The target was a TIGR02450 family Trp-rich protein.

Target sequence: MNRLNPRKLLLSKWTAAHPQRREKHFLVTELFCDEEGTVLDIELQAVLTRRCQRLSWQTLQNDSEWRMGWR

Starting nanobody, numbered sequentially along the chain: DVQLVESGGGSVQAGGSLRLSCAASGRTSGIFATAWFRQAPGKEREFVVAISRSSGSPSYADSVKGRFTISVDNAKDTVYLQMNSLKPEDTAVYYCAAFGYLDSTARIRQYWGLGTQVTVSS

Predicted starting complex, target first:
């Protein structure tokens, strides 16, 4: 499991362990918080396609699917 | 906006070295990271190296660690890639990419150069 501080995820770089649609490298481009400032979701942008998706930040904790940094 | 121009590509024998440059111009103050990607014929563009402005710590693809070194000259808004111990597998078009903010919108933009060819013969 990746040990993460969700408040520090903005602009972080990620590599999919099992790339789909020629999308391997990603950038966290936005954080989405609740009314109390708790991070719930992130926006993850594929670098090469620029496609964005909104995910729970905990998705990145799965180290079988997500590796920290661009590799 | 931001324009990136790569230079320094060419042909070398295996084991040789090349130094690539990526000169940035325009509104470069918003750039927070710069990277090199490469694309060999018939293959998808792949990551080579990135460096962030804030940390200054580079990260390298496993295939180039120990052989390639990224450096920055902030006075010239230029990023360099020193490529040593080149292999035929390093043959590709090398693209510079920069990642930055567009003014106060806080929207992240990607800027890409047109690429420079590197050819490594055995």
């Amino acid at each position: 499991m990746n040990r993460l501080n969700p408040r520090k995820l903005l602009l972080s770089k990620w590599t999919a362990a099992h790339p789909q649609r020629r999308e391997k490298h990603f950038l966290v481009t936005e954080l989405f918080c609740d009314e109390e400032g708790t991070v719930l979701d992130i926006e993850l942008q594929a670098v090469l396609t620029r496609r964005c998706q909104r995910l729970s930040w905990q998705t990145l904790q799965n180290d079988s699917e997500w590796r920290m940094g661009w590799r | 906006d931001v324009q990136l121009v790569e230079s320094g590509g060419g042909s070398v024998q295996a084991g040789g070295s090349l130094r690539l440059s990526c000169a940035a111009s325009g509104r470069t103050s918003g750039i927070f990271a710069t990277a090199w990607f490469r694309q060999a014929p018939g293959k998808e563009r792949e990551f080579v190296v990135a460096i962030s402005r804030s940390s200054g710590s580079p990260s390298y693809a496993d295939s180039v660690k120990g052989r390639f070194t990224i450096s920055v000259d902030n006075a010239k808004d230029t990023v360099y890639l020193q490529m040593n111990s080149l292999k035929p597998e390093d043959t590709a078009v090398y693209y510079c990419a920069a990642f930055g903010y567009l003014d106060s919108t806080a929207r992240i933009r990607q800027y890409w150069g047109l690429g420079t060819q590197v050819t490594v013969s055995s």

None of these binders was made or assayed, so every structure and outcome is a computed prediction.

## Phe32Val + Gln110Trp

We begin with the binder's Phe32, in CDR1, which lay against the target's Leu11 and Leu27, and its Gln110, in CDR3, which hydrogen-bonded to the target's Gln45, Arg50 and Val47 backbone. The predicted outcome of Phe32Val + Gln110Trp was a large loss of binding. No reliable pose emerged. Lost hydrophobic cover or a bulky ring in a polar site could have been responsible.

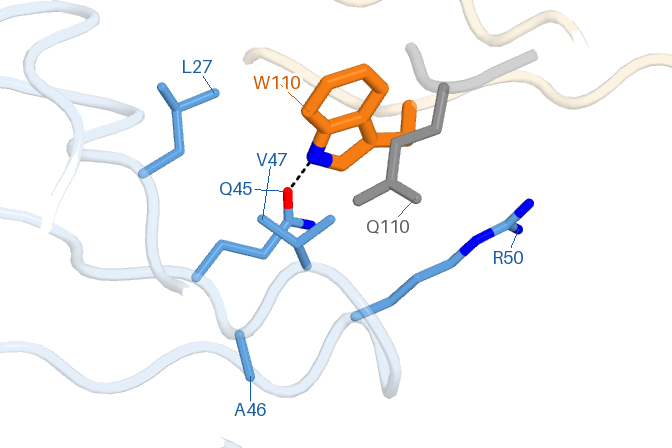
Gln110Trp near the target's Gln45, Val47 and Arg50, with the old side chain gray, the new one orange and target residues blue. Each close-up shows one of several predicted models, with close polar atoms joined by dashes; a bond that most other predictions lack is treated as absent in the text.

## Ala33Gly

Ala33, in CDR1, only grazed the target's Lys13. Placed in the incumbent, still the starting nanobody, Ala33Gly shifted predicted binding unfavorably. The pose became uncertain. So faint a contact hardly explains that, though glycine may have made the loop too flexible.

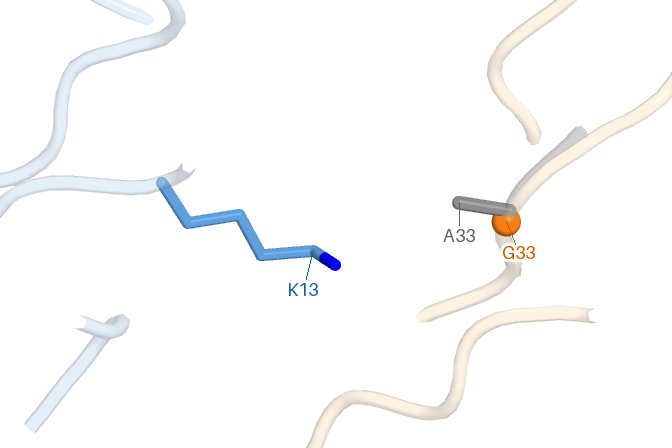
Ala33Gly beside the target's Lys13.

## Phe99Leu + Tyr101Phe

In CDR3, Phe99 rested on the target's Val47 and Trp70, and Tyr101 on its Leu11. Modeling suggested that Phe99Leu + Tyr101Phe greatly loosened binding relative to the incumbent. The complex could not be placed with confidence. I suspect the missing ring at 99, although the lost hydroxyl at 101 could also have mattered.

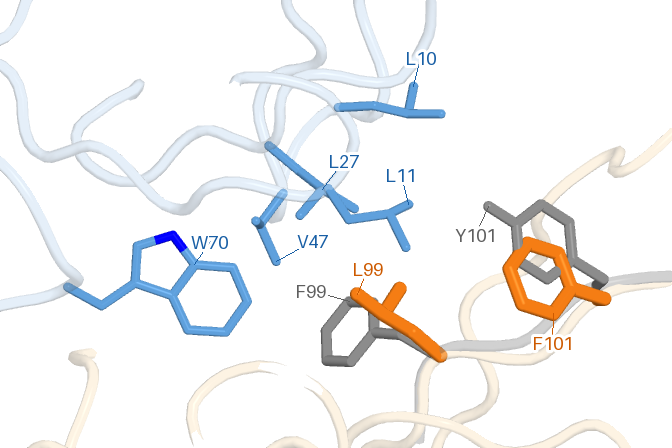
Phe99Leu + Tyr101Phe laid onto the earlier design's pose, near the target's Leu11, Val47 and Trp70.

## Phe99Trp

Phe99, on the target's Val47 and Trp70, was next changed alone. The binder bearing Phe99Trp was predicted to engage the target more tightly, and it became the incumbent. Tryptophan kept both partners and also reached the target's Leu27. The larger ring probably filled this hydrophobic patch better, outweighing a lost hydrogen bond from binder Gln110 to target Gln45.

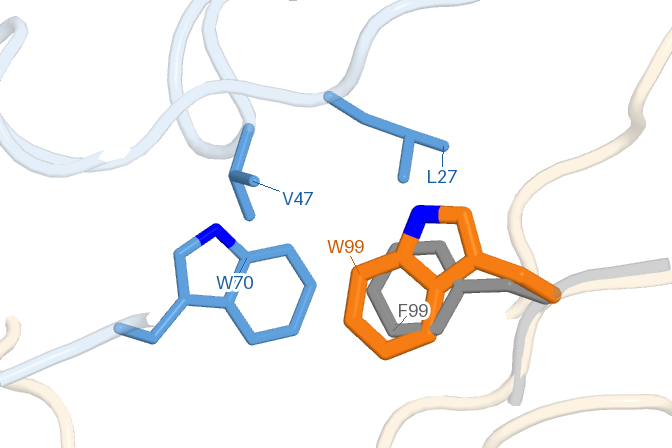
Phe99Trp among the target's Leu27, Val47 and Trp70.

## Ser52Arg + Ile108Val

Ser52, in CDR2, skimmed the target's Lys13, while Ile108, in CDR3, sat on its Leu11 and Thr29. Computed binding after Ser52Arg + Ile108Val was worse than the incumbent's. Arginine brought positive charge close to Lys13, and the shorter valine lost Leu11. Repulsion and thinner packing were both plausible causes.

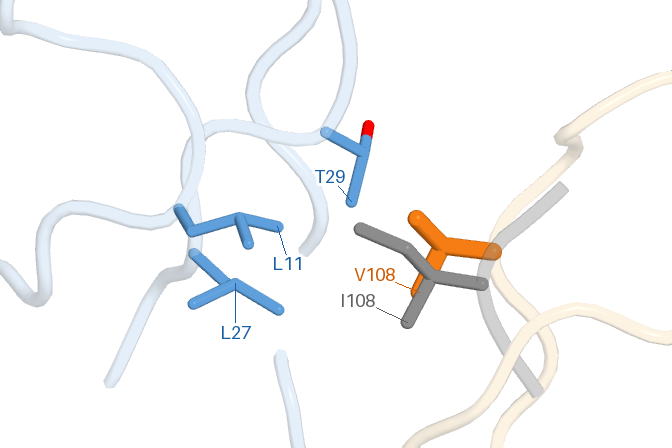
Ile108Val near the target's Leu11, Leu27 and Thr29.

## Ser59Phe

Ser59, in CDR2, was just in touch with the target's Trp70. With Ser59Phe included, the binder was expected to underperform the incumbent by a wide margin. There was no trustworthy pose to inspect, but perhaps the space beside Trp70 could not take another ring.

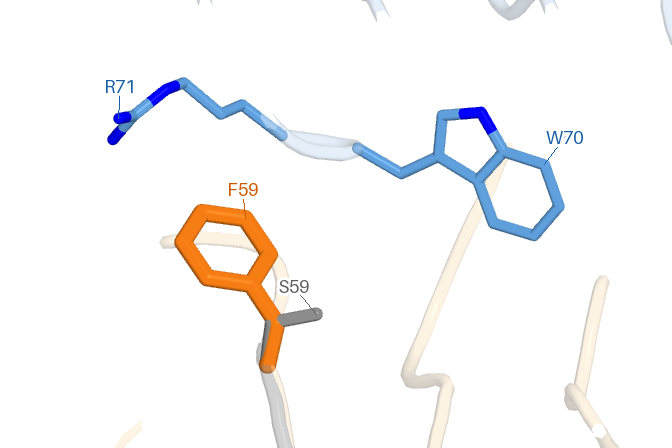
Ser59Phe laid onto the earlier design's pose, near the target's Trp70 and Arg71.

## Ser52Glu

We return to Ser52, at the fringe of the target's Lys13. The predicted outcome of Ser52Glu was an improvement, and it joined Trp99 in the incumbent. Glutamate formed a salt bridge with Lys13, although the binder's Trp112 slipped off the target's Val47. Opposite charge likely explained the gain, which fits the earlier setback with arginine here.

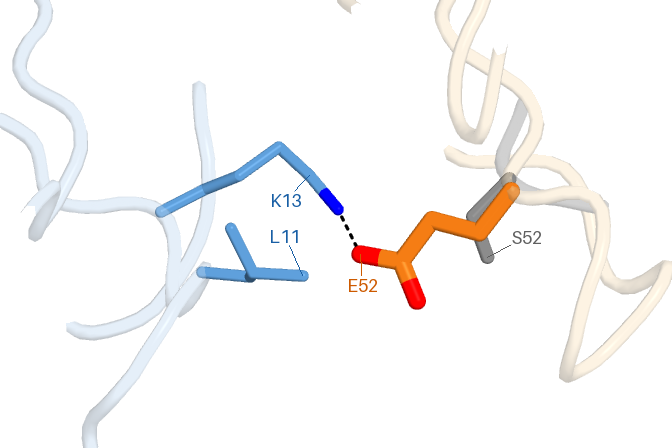
Ser52Glu near the target's Leu11 and Lys13.

## Phe32Ile

By now the binder's Phe32 leaned only on the target's Leu11. Phe32Ile left predicted binding about where it was, and the incumbent stayed. Isoleucine kept that contact, while binder Gln110 lost its hydrogen bond to target Arg50. A sizable hydrophobic side chain apparently sufficed at 32, with or without a ring.

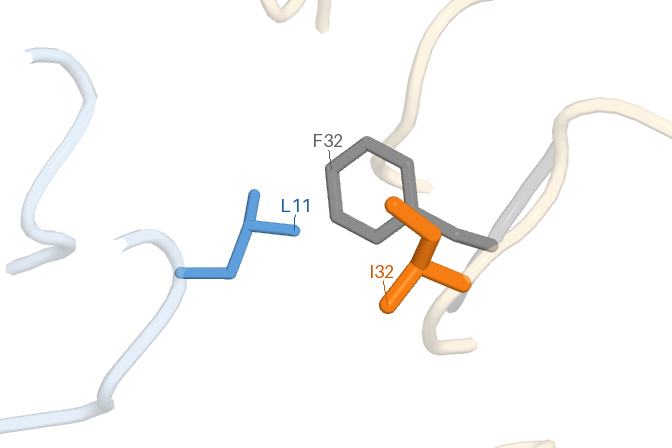
Phe32Ile beside the target's Leu11.

## Ala35Ile + Trp99Val

Ala35, in CDR1, brushed the target's Trp70, and Trp99 spanned its Leu27, Val47 and Trp70. The modeled complex suggested that Ala35Ile + Trp99Val loosened binding sharply. Ile35 reached Val47, but Val99 retained only a faint touch on Leu27, and the binder's framework Phe47 lost the target's Trp70 and Arg71. New contacts from binder Glu44 to target Arg22, and binder Ser59 to Trp70, evidently could not compensate. Removing the large ring probably left the patch underfilled.

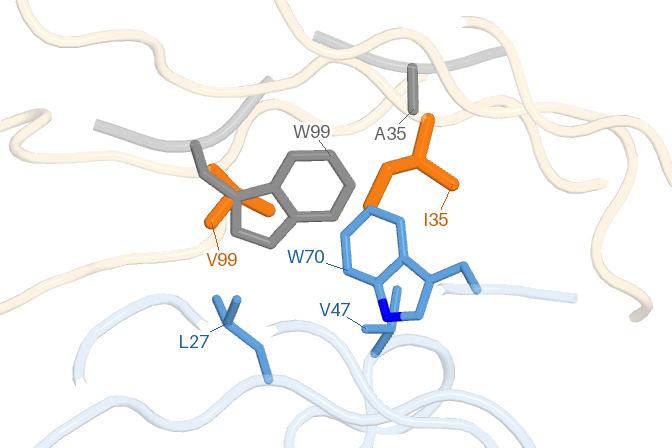
Ala35Ile + Trp99Val near the target's Leu27, Val47 and Trp70.

## Ala50Leu

Ala50, in CDR2, sat against the target's Trp70. The binder bearing Ala50Leu was predicted to hold about as tightly as the incumbent, which was retained. Leucine kept Trp70 and added the target's Lys13, against which binder Glu52 also settled. There seemed to be room here, but little reward for filling it.

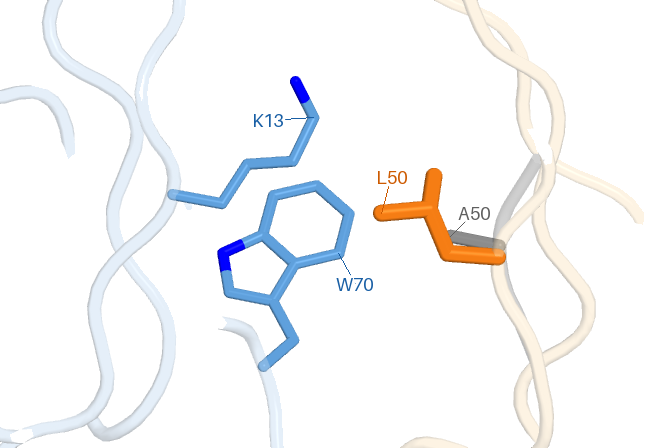
Ala50Leu near the target's Lys13 and Trp70.

## Tyr101Trp + Ile108Met

Tyr101 now only skirted the target's Leu10 and Leu11, while Ile108 covered its Leu11 and Thr29. Predicted binding after Tyr101Trp + Ile108Met was worse than the incumbent's. Trp101 settled on Leu11, and Met108 kept Thr29 but traded Leu11 for the target's Leu27. These contacts offered no clear explanation, though flexible methionine may have fitted less snugly than isoleucine.

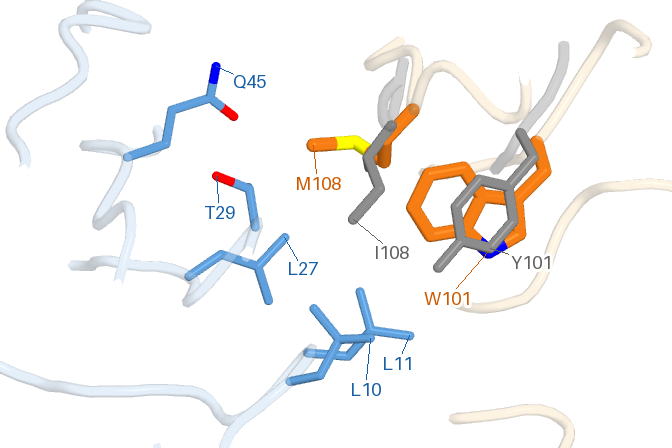
Tyr101Trp + Ile108Met near the target's Leu10, Leu11, Leu27 and Thr29.

## Tyr101Val + Ile108Arg

Again we have Tyr101 at the edge of the target's Leu10 and Leu11, and Ile108 on its Leu11 and Thr29. With Tyr101Val + Ile108Arg, the binder was expected to fall far behind the incumbent. Val101 made no lasting contact, Arg108 hydrogen-bonded to the Thr29 backbone but left Leu11, and binder Phe37 lost target Leu48. One polar bond was probably poor payment for that hydrophobic packing.

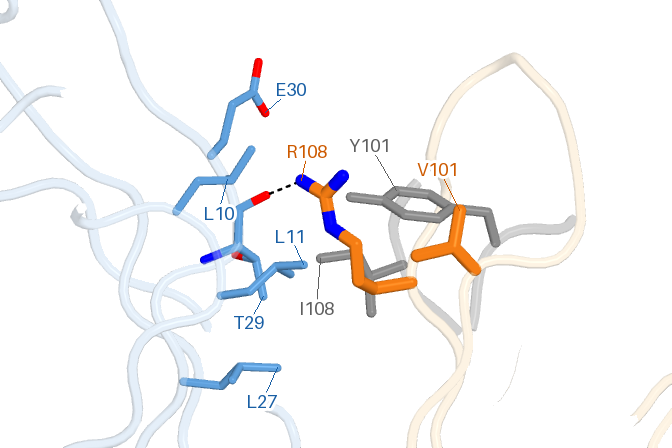
Tyr101Val + Ile108Arg near the target's Leu10, Leu11, Thr29 and Glu30.

## Tyr101Arg + Gln110Asp

Tyr101 still had little hold on the target's Leu10 and Leu11, and Gln110 hydrogen-bonded to its Arg50 and Val47 backbone. The computed outcome of Tyr101Arg + Gln110Asp was an improvement, so both entered the incumbent. Arg101 remained peripheral, Asp110 gave up the backbone bond for a salt bridge with Arg50, and binder Phe32 regained target Leu27. Charge pairing was an attractive explanation, but neither change was tried alone.

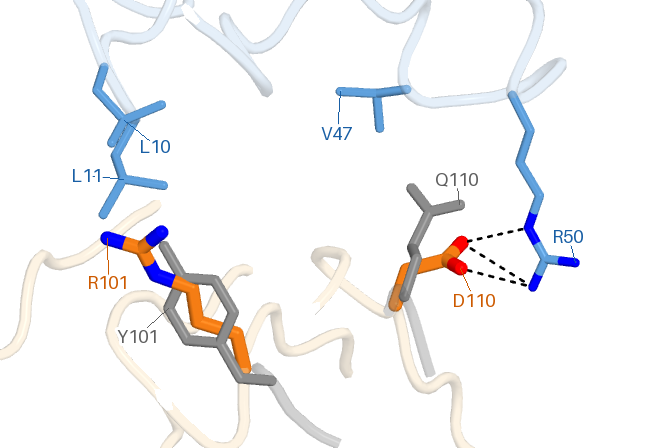
Tyr101Arg + Gln110Asp near the target's Leu10, Leu11, Val47 and Arg50.

## Trp99Leu + Arg101Tyr

Trp99 lay across the target's Leu27, Val47 and Trp70, and Arg101 grazed its Leu10 and Leu11. Placed in the incumbent, Trp99Leu + Arg101Tyr shifted predicted binding very unfavorably. No dependable pose was found. Tyrosine at 101 had served in earlier incumbents, so suspicion fell mainly on losing the aromatic ring at 99.

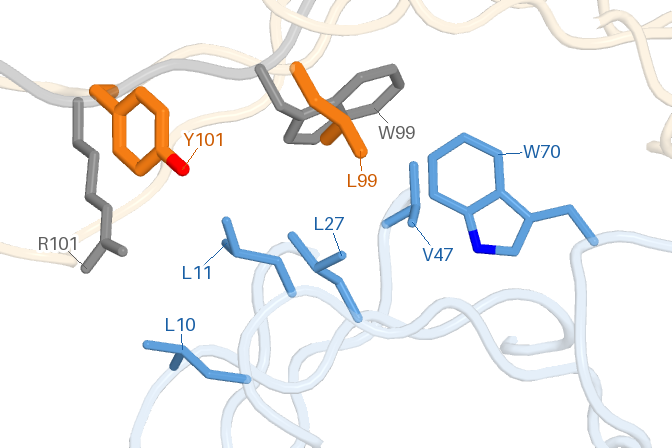
Trp99Leu + Arg101Tyr near the target's Leu10, Leu11, Leu27, Val47 and Trp70.

## Asp110Tyr

Asp110 held the salt bridge to the target's Arg50. Modeling suggested that Asp110Tyr loosened binding greatly. Tyrosine hydrogen-bonded to Arg50 and lay against it and the target's Gln45, but the charge pair was gone, and binder Phe32 lost target Leu27. This site seemed to prefer a compact acid to a bulky ring, consistent with the earlier tryptophan variant.

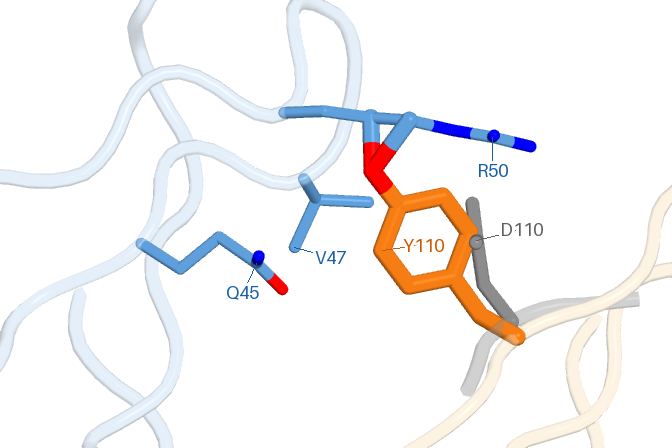
Asp110Tyr near the target's Gln45, Val47 and Arg50.

## Glu52Arg + Arg107Lys

Glu52 paired with the target's Lys13, while Arg107, in CDR3, formed salt bridges with its Glu30 and Glu43. The binder bearing Glu52Arg + Arg107Lys was predicted to engage far less tightly than the incumbent. Arg52 touched the target's Leu11 and hydrogen-bonded to its backbone, but put like charge beside Lys13. Lys107 kept only Glu30, and binder Phe32 lost target Leu27. Both changes broke charge pairs, so both may have contributed.

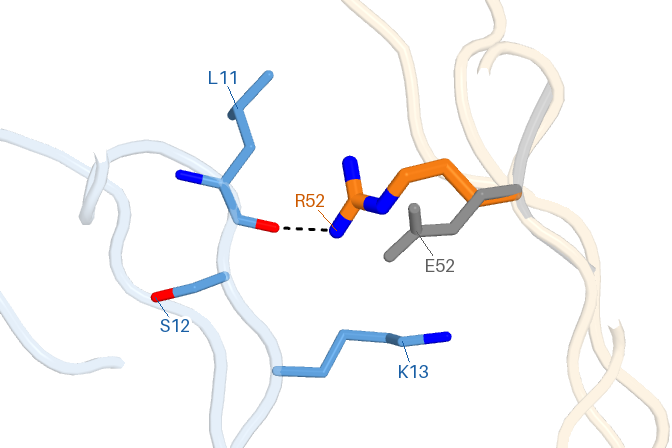
Glu52Arg near the target's Leu11, Ser12 and Lys13.

## Ala33Gln

Ala33 had no consistent contact with the target at this stage. Computed binding after Ala33Gln was on par with the incumbent's, and the change was not kept. Glutamine hydrogen-bonded to the target's Lys13 and rested against it and Trp70, while binder Ile108 picked up target Leu27. The cost of desolvating and ordering glutamine may have offset those additions.

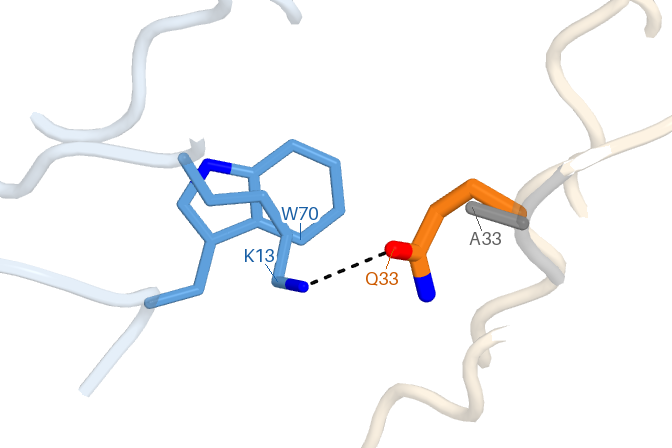
Ala33Gln near the target's Lys13 and Trp70.

## What the target wanted

The best design overall carried Ser52Glu + Phe99Trp + Tyr101Arg + Gln110Asp. It was predicted to bind far better than the starting nanobody, with a confidently modeled interface.

Final sequence: DVQLVESGGGSVQAGGSLRLSCAASGRTSGIFATAWFRQAPGKEREFVVAIERSSGSPSYADSVKGRFTISVDNAKDTVYLQMNSLKPEDTAVYYCAAWGRLDSTARIRDYWGLGTQVTVSS

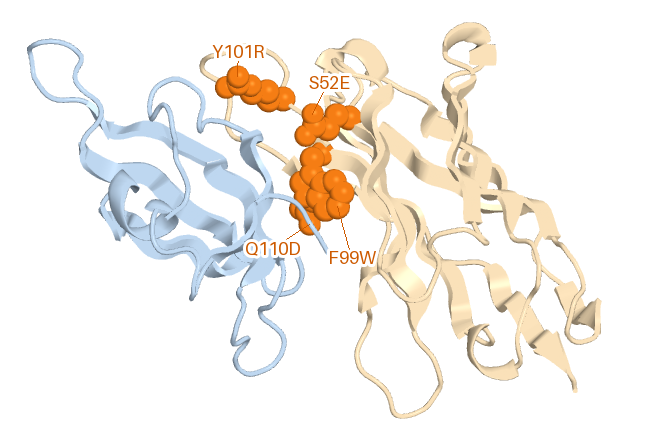
The whole final complex, with the target pale blue, the binder pale orange and side chains that differ from the start as orange spheres.

So what did the predictions favor? First came hydrophobic cover: a large aromatic at binder position 99, preferably tryptophan, across the target's Leu27, Val47 and Trp70, with phenylalanine or isoleucine at 32 and isoleucine at 108 on its Leu11. The binder's framework, never varied, added Phe37, Arg45 and Trp112 on the target's Leu48, and Phe47 on its His25, Trp70 and Arg71.

Second came matched charges: binder Glu52 for target Lys13, Asp110 for target Arg50, and Arg107 for target Glu30 and Glu43. Position 101 stayed peripheral, and extra contacts from 33 or 50 brought no clear gain.

The predictions argued against glycine at binder position 33, phenylalanine at 59 and bulky aromatics at 110. On the evidence of paired changes, they also discouraged aliphatic side chains at 99, positive charge at 52, and replacements at 108 that let go of the target's Leu11.